Target, a GyrI-like domain-containing protein from Gammaproteobacteria: RQVLNVCSQNLAEGNFVETEIQAGKYLTFSAEGELPQAVIDLWGEVWTYFNAPDCPHIRAYTTDFEFYKGETEVEISIAIK

Starting design, an 88-residue minibinder: GPPLSLEVYRDKYGRIIYTLRDKDGNLIWVVADKDNNLLGVFTRPADPDKPPSFRPYPPAPNVEVTYEIYELPDGSYELVITERILPQ

Predicted complex (target, then binder):
Amino acid sequence: RQVLNVCSQNLAEGNFVETEIQAGKYLTFSAEGELPQAVIDLWGEVWTYFNAPDCPHIRAYTTDFEFYKGETEVEISIAIK
Amino acid sequence: GPPLSLEVYRDKYGRIIYTLRDKDGNLIWVVADKDNNLLGVFTRPADPDKPPSFRPYPPAPNVEVTYEIYELPDGSYELVITERILPQ
Repeated sequence: RQVLNVCSQNLAEGNFVETEIQAGKYLTFSAEGELPQAVIDLWGEVWTYFNAPDCPHIRAYTTDFEFYKGETEVEISIAIK
Repeated sequence: GPPLSLEVYRDKYGRIIYTLRDKDGNLIWVVADKDNNLLGVFTRPADPDKPPSFRPYPPAPNVEVTYEIYELPDGSYELVITERILPQ
């Protein structure tokens, strides 16, 4: 379903990034671990998932975004059709 | 304070990771695959109130991406990324 990231609320904490996010469906990948290695590995997982020939999702190529929930938690949301 | 050195290491998958501090004090990790193709750049801003970010550079058959790291006179570093559209 449609997900709009709370980062657009301009929170004063250093763990959020304000960005413009297109409305639509997103597939969210998450990881826990030390940065930057956790997010490096997570992008590797994203690429592997969408490059599989039987991938059930089609990327929309609108806006993809990252959400850092703390020092060791990251999400990557990939726009899908 | 004193500038940080350029450091390089490989992770468990053989990726090549360069760490540097730029002129503005940001910490930067340049991430390349085992063949030195750029995969992405992780930045931790000097401002502690700003979150880190990762910009991926996914491979594309018609785009060549290269990067260069220069040492500046003050001991900081500059990262330059060039994207070239290849002729078909």

The site includes a target helix bearing Pro36, Gln37, Val39, Ile40, Asp41, Trp43 and Trp47, beside a strand bearing Glu66 and Tyr68. The binder meets it mainly with side chains from its own strands. All structures and binding effects here are computed, not measured. Each variant is built on, and compared with, the incumbent, the best design so far.

Binder Asp11 hydrogen-bonds to target Gln37, binder Phe42 packs against target Leu35, Pro36, Val39 and Tyr68, and binder Ser53 grazes the target strand. What does D11Y+F42P+S53P do to predicted affinity?

Result: It lowers it sharply, and no reliable complex emerges. Prolines lack the backbone NH and may disrupt both strands they enter, though the three edits cannot be separated.

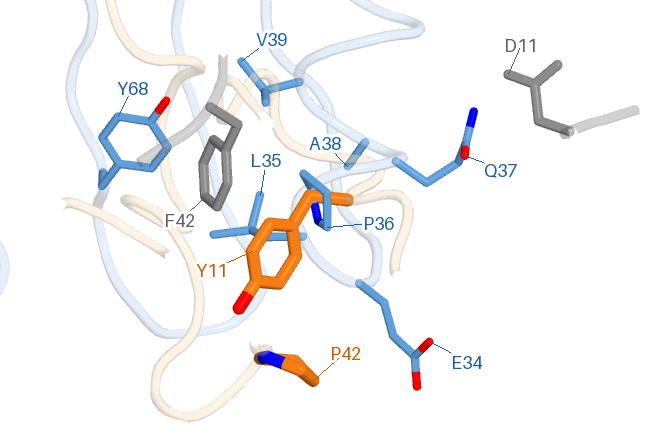
F42P and D11Y, overlaid on the incumbent's pose near target Pro36, Gln37 and Tyr68, with old side chains gray, new ones orange and target residues blue. The close-ups each come from a single predicted structure, whose polar contacts are dashed; a bond that most other predictions lack is treated as absent in the text.

Binder Phe42 covers that hydrophobic patch, binder Arg44 forms a salt bridge with target Glu71, and binder Pro56 rests on target Trp43 and Trp47. Does F42R+R44P+P56F affect modelled binding?

Result: It seems to: modelled binding weakens greatly, with no dependable pose. Charge on a greasy patch, proline in a strand and added bulk are all plausible causes.

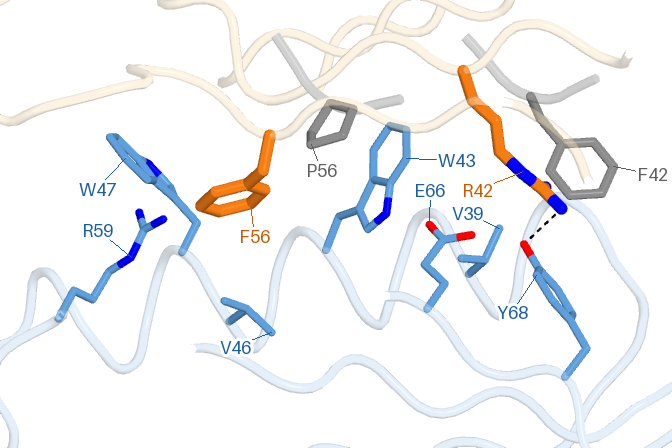
F42R and P56F near target Val39, Trp43 and Trp47.

Binder Phe54 packs against target Val39 and Trp43, and its backbone hydrogen-bonds to target Glu66. Does the F54I variant gain or lose predicted affinity?

Result: It loses heavily and cannot be placed with confidence. Isoleucine is also hydrophobic, so the ring's size or flat shape probably matters.

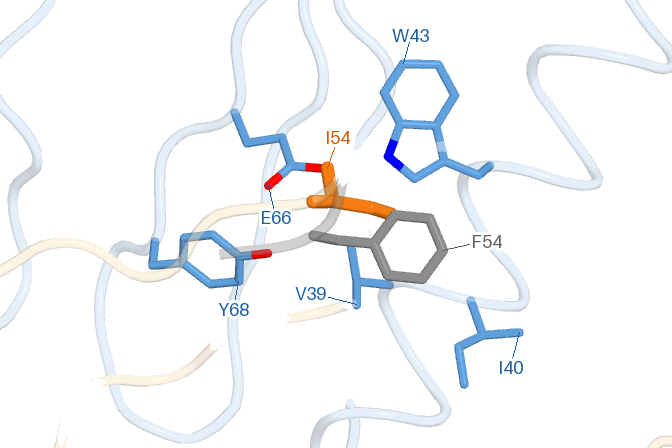
F54I, overlaid on the incumbent's pose near target Val39 and Trp43.

F54V replaces that same ring between target Val39 and Trp43. Is predicted binding increased, decreased or unchanged?

Result: Decreased, by a lot. Binder Val54 touches target Trp43 and Glu66 but misses Val39. The pose shifts, drawing binder Phe42 off target Leu35, Pro36 and Tyr68. Valine seems too short to fill the space.

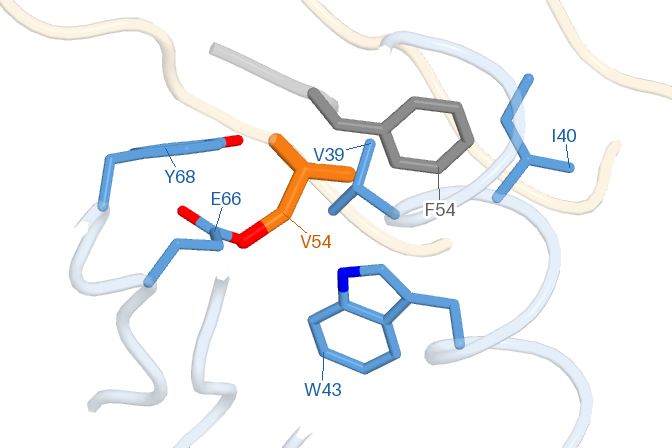
F54V near target Val39, Trp43 and Glu66.

Binder Phe42 spans target Leu35, Pro36, Val39 and Tyr68. What does F42V do to predicted affinity?

Result: It lowers it. The pose moves, and valine keeps Pro36 and Val39 but reaches neither Leu35 nor Tyr68. A smaller hydrophobe apparently covers too little of the patch.

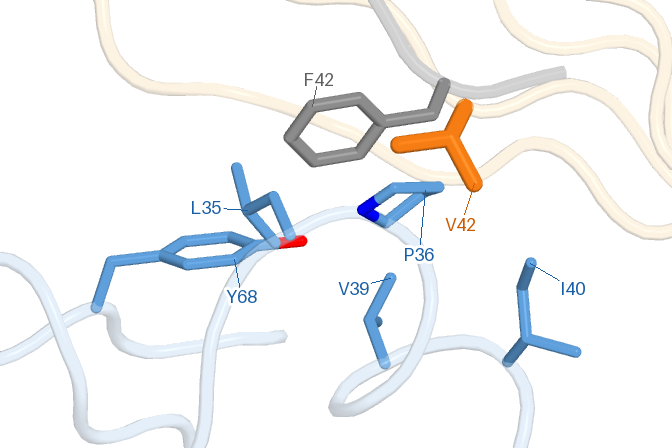
F42V near target Leu35, Pro36, Val39 and Tyr68.

Binder Pro58, in a loop, only brushes target Trp47. Does P58E affect modelled binding?

Result: It seems to: modelled binding improves, and this variant becomes the incumbent. Glu58 forms salt bridges with target Arg1 and Arg59 and hydrogen-bonds to Trp47. These pairings likely outweigh repulsion from nearby target Asp64.

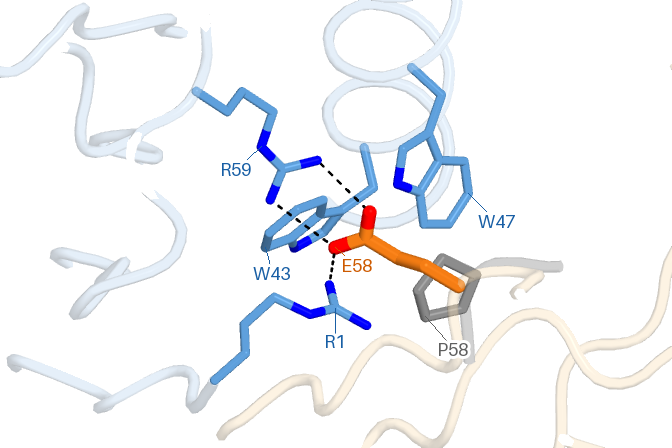
P58E near target Arg1, Trp47 and Arg59.

Binder Leu79, on the last strand, has no lasting target contact. Does the L79V variant gain or lose predicted affinity?

Result: Neither, so the incumbent stays. Valine likewise stays clear of the target, which probably explains the indifference. Binder Glu58 loses its hydrogen bond to target Trp47 without evident cost.

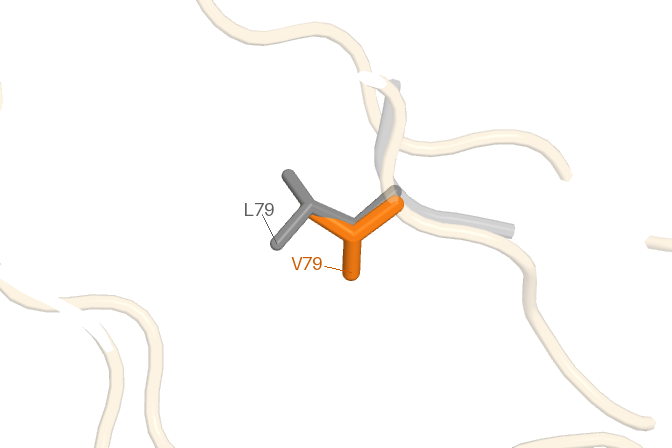
L79V, with no target residue close enough to draw.

Binder Val31 lies against target Ile40 and binder Leu39 against target Trp47, while binder Arg44 now only skims target Leu35 and Glu71. With V31A+L39H+R44H, is predicted binding increased, decreased or unchanged?

Result: Greatly decreased, with no credible pose. Shrinking one hydrophobic contact and making another polar could loosen the hold on the helix, but no edit is tested alone.

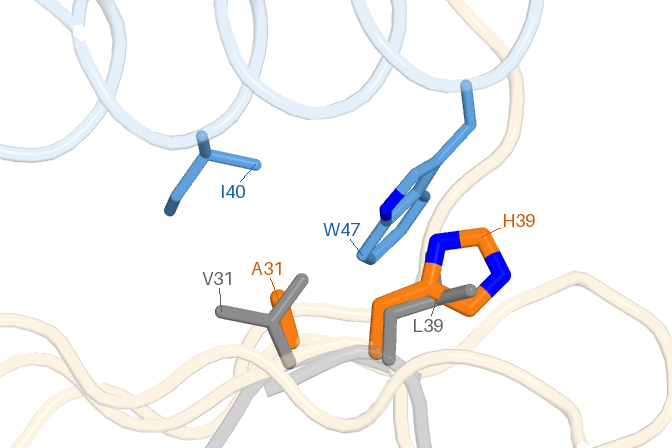
L39H and V31A near target Ile40 and Trp47.

Binder Asp11 bonds to target Gln37, binder Phe42 covers the patch around target Pro36, and binder Arg44 sits at its edge. What does D11A+F42V+R44K do to predicted affinity?

Result: It lowers it steeply, leaving the pose uncertain. F42V hurt alone in the starting design, and removing the Gln37 hydrogen bond may add to the damage.

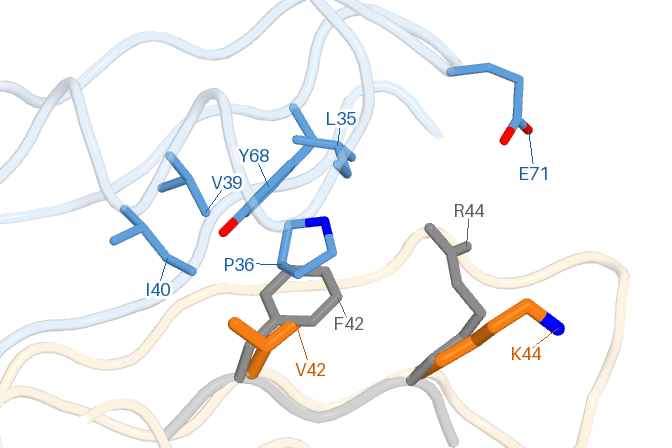
F42V and R44K, overlaid on the incumbent's pose near target Leu35, Pro36 and Glu71.

Binder Arg44 has only glancing contact with target Leu35 and Glu71. Does R44I affect modelled binding?

Result: It seems to: modelled binding weakens. Isoleucine makes no consistent contact, and binder Glu58 loses its bonds to target Arg1 and Trp47. Arginine may offer loose attraction to Glu71, but the local contacts explain little.

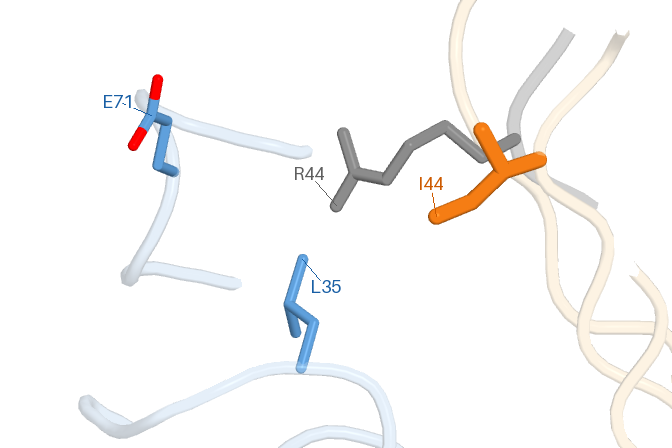
R44I near target Leu35 and Glu71.

Binder Phe54 lies against target Val39 and Trp43, its backbone now bonded to target Glu66 and Tyr68. Does the F54A variant gain or lose predicted affinity?

Result: It loses a great deal. Alanine retains only Trp43, and the backbone bonds vanish. As with isoleucine and valine, a smaller side chain seems unable to anchor this strand.

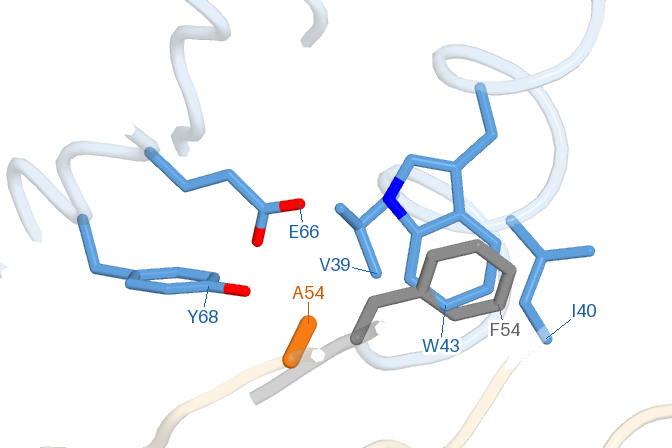
F54A near target Val39, Trp43, Glu66 and Tyr68.

Binder Arg15 leans on target Ile40 and forms a salt bridge with Asp41. With R15Y, is predicted binding increased, decreased or unchanged?

Result: Markedly decreased. Tyrosine preserves the Ile40 packing but not the salt bridge, suggesting that the positive charge is what counts.

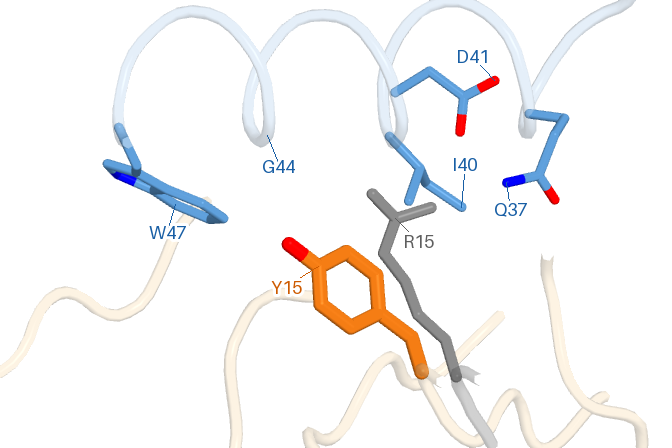
R15Y near target Ile40 and Asp41.

R15E changes the same partner of target Ile40 and Asp41. What does it do to predicted affinity?

Result: It lowers it drastically. Glutamate leaves Ile40 and puts negative charge beside Asp41, which binder Asp11 already approaches. Both replacements point to a need for a cation here.

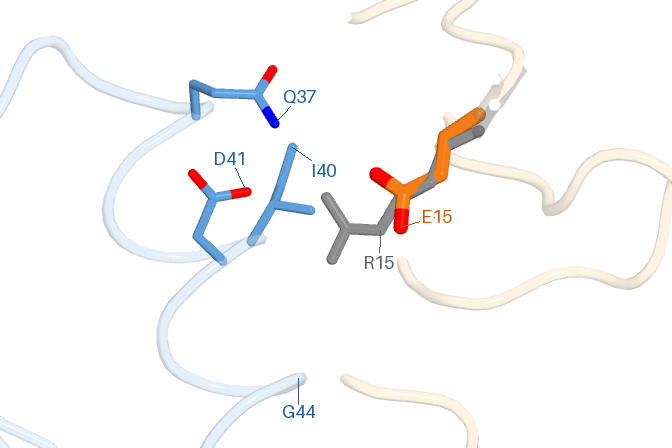
R15E near target Ile40 and Asp41.

Binder Ile17 lightly touches target Gln37 and Ile40. Does I17A affect modelled binding?

Result: It seems to: modelled binding weakens severely. Alanine falls out of contact, binder Arg15 leaves target Ile40, and binder Leu39 leaves target Trp47. Ile17 may brace the binding face, mattering more than its own contacts suggest.

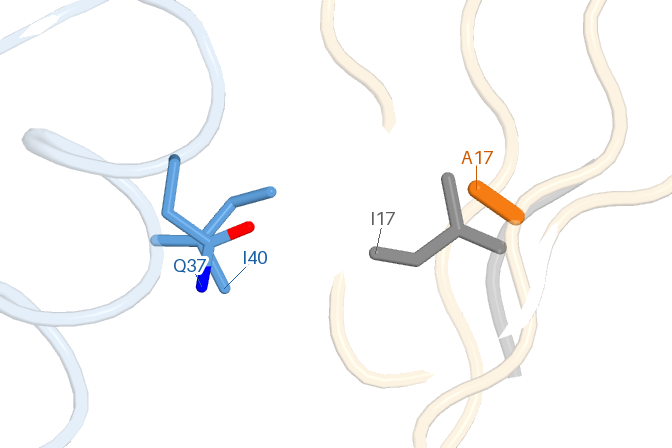
I17A near target Gln37 and Ile40.

Binder Glu78, Leu79 and Glu83 share the last strand, and none regularly meets the target. Does the E78L+L79V+E83Y variant gain or lose predicted affinity?

Result: It gains substantially and becomes the incumbent. The pose shifts, and this strand pairs with the target's, through backbone hydrogen bonds from binder Val79 to target Glu66 and binder Tyr83 to target Thr62. Tyr83 also packs against target Tyr61 and hydrogen-bonds to Asp64, while binder Leu78 meets target Phe65 and Phe67. Binder Phe42 and Pro52 give up target Tyr68.

Removing two negative charges may ease the approach to a strand carrying Asp64 and Glu66, and the replacements add hydrophobic packing. L79V made no difference alone, but the credit within this trio cannot be assigned.

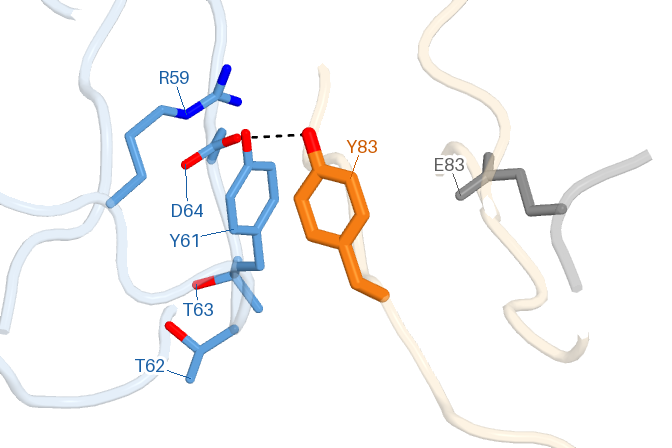
E83Y near target Tyr61, Thr62 and Asp64, with the old binder overlaid on the new pose.

Binder Leu78 nestles against target Phe65 and Phe67. With L78V, is predicted binding increased, decreased or unchanged?

Result: Essentially unchanged, so the incumbent stays. Valine keeps both rings and also touches target Leu11. Either aliphatic side chain appears to suit this patch.

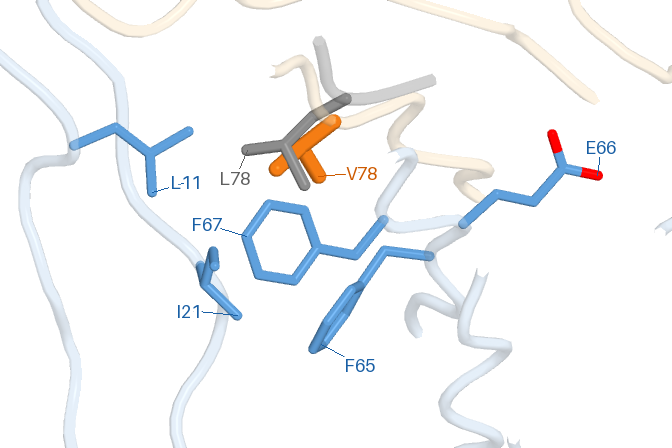
L78V near target Leu11, Phe65 and Phe67.

The best design overall carries P58E+E78L+L79V+E83Y. It is predicted to bind far better than the start, with a confidently modelled interface.

Final design: GPPLSLEVYRDKYGRIIYTLRDKDGNLIWVVADKDNNLLGVFTRPADPDKPPSFRPYEPAPNVEVTYEIYELPDGSYLVVITYRILPQ

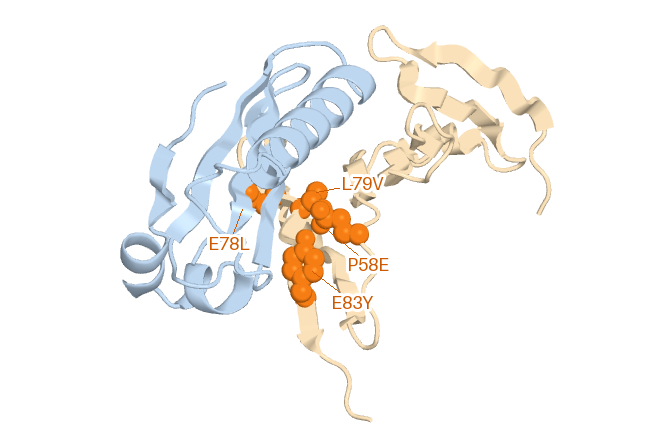
The whole final complex, with the target pale blue, the binder pale orange and side chains that differ from the start as orange spheres.

The predictions favor a binder that grips both the target's helix and the neighboring strand. On the helix, they favor large aromatic rings at binder positions 54, against target Val39, Ile40 and Trp43, and 42, against target Leu35, Pro36 and Val39. Binder position 15 wants a positive charge for target Asp41, position 17 a substantial hydrophobe, and position 58 an acid near target Arg59 and Trp47. Arginine is preferred to isoleucine at binder position 44. Binder Val31, Leu39 and Pro56 add nonpolar packing, though none is tested singly.

Along target residues 62 to 68, the predictions favor backbone pairing with binder positions 77, 79, 81 and 83. The best-ranked combination has valine at 79 and tyrosine at 83, with leucine or valine at 78 facing target Phe65 and Phe67. They disfavor shrinking binder Phe54, Phe42 or Ile17 and neutralizing or reversing the charge of Arg15. Less certainly, since these edits come in groups, they disfavor prolines within the contacting strands, polar residues on the hydrophobic patches and acids along the pairing strand.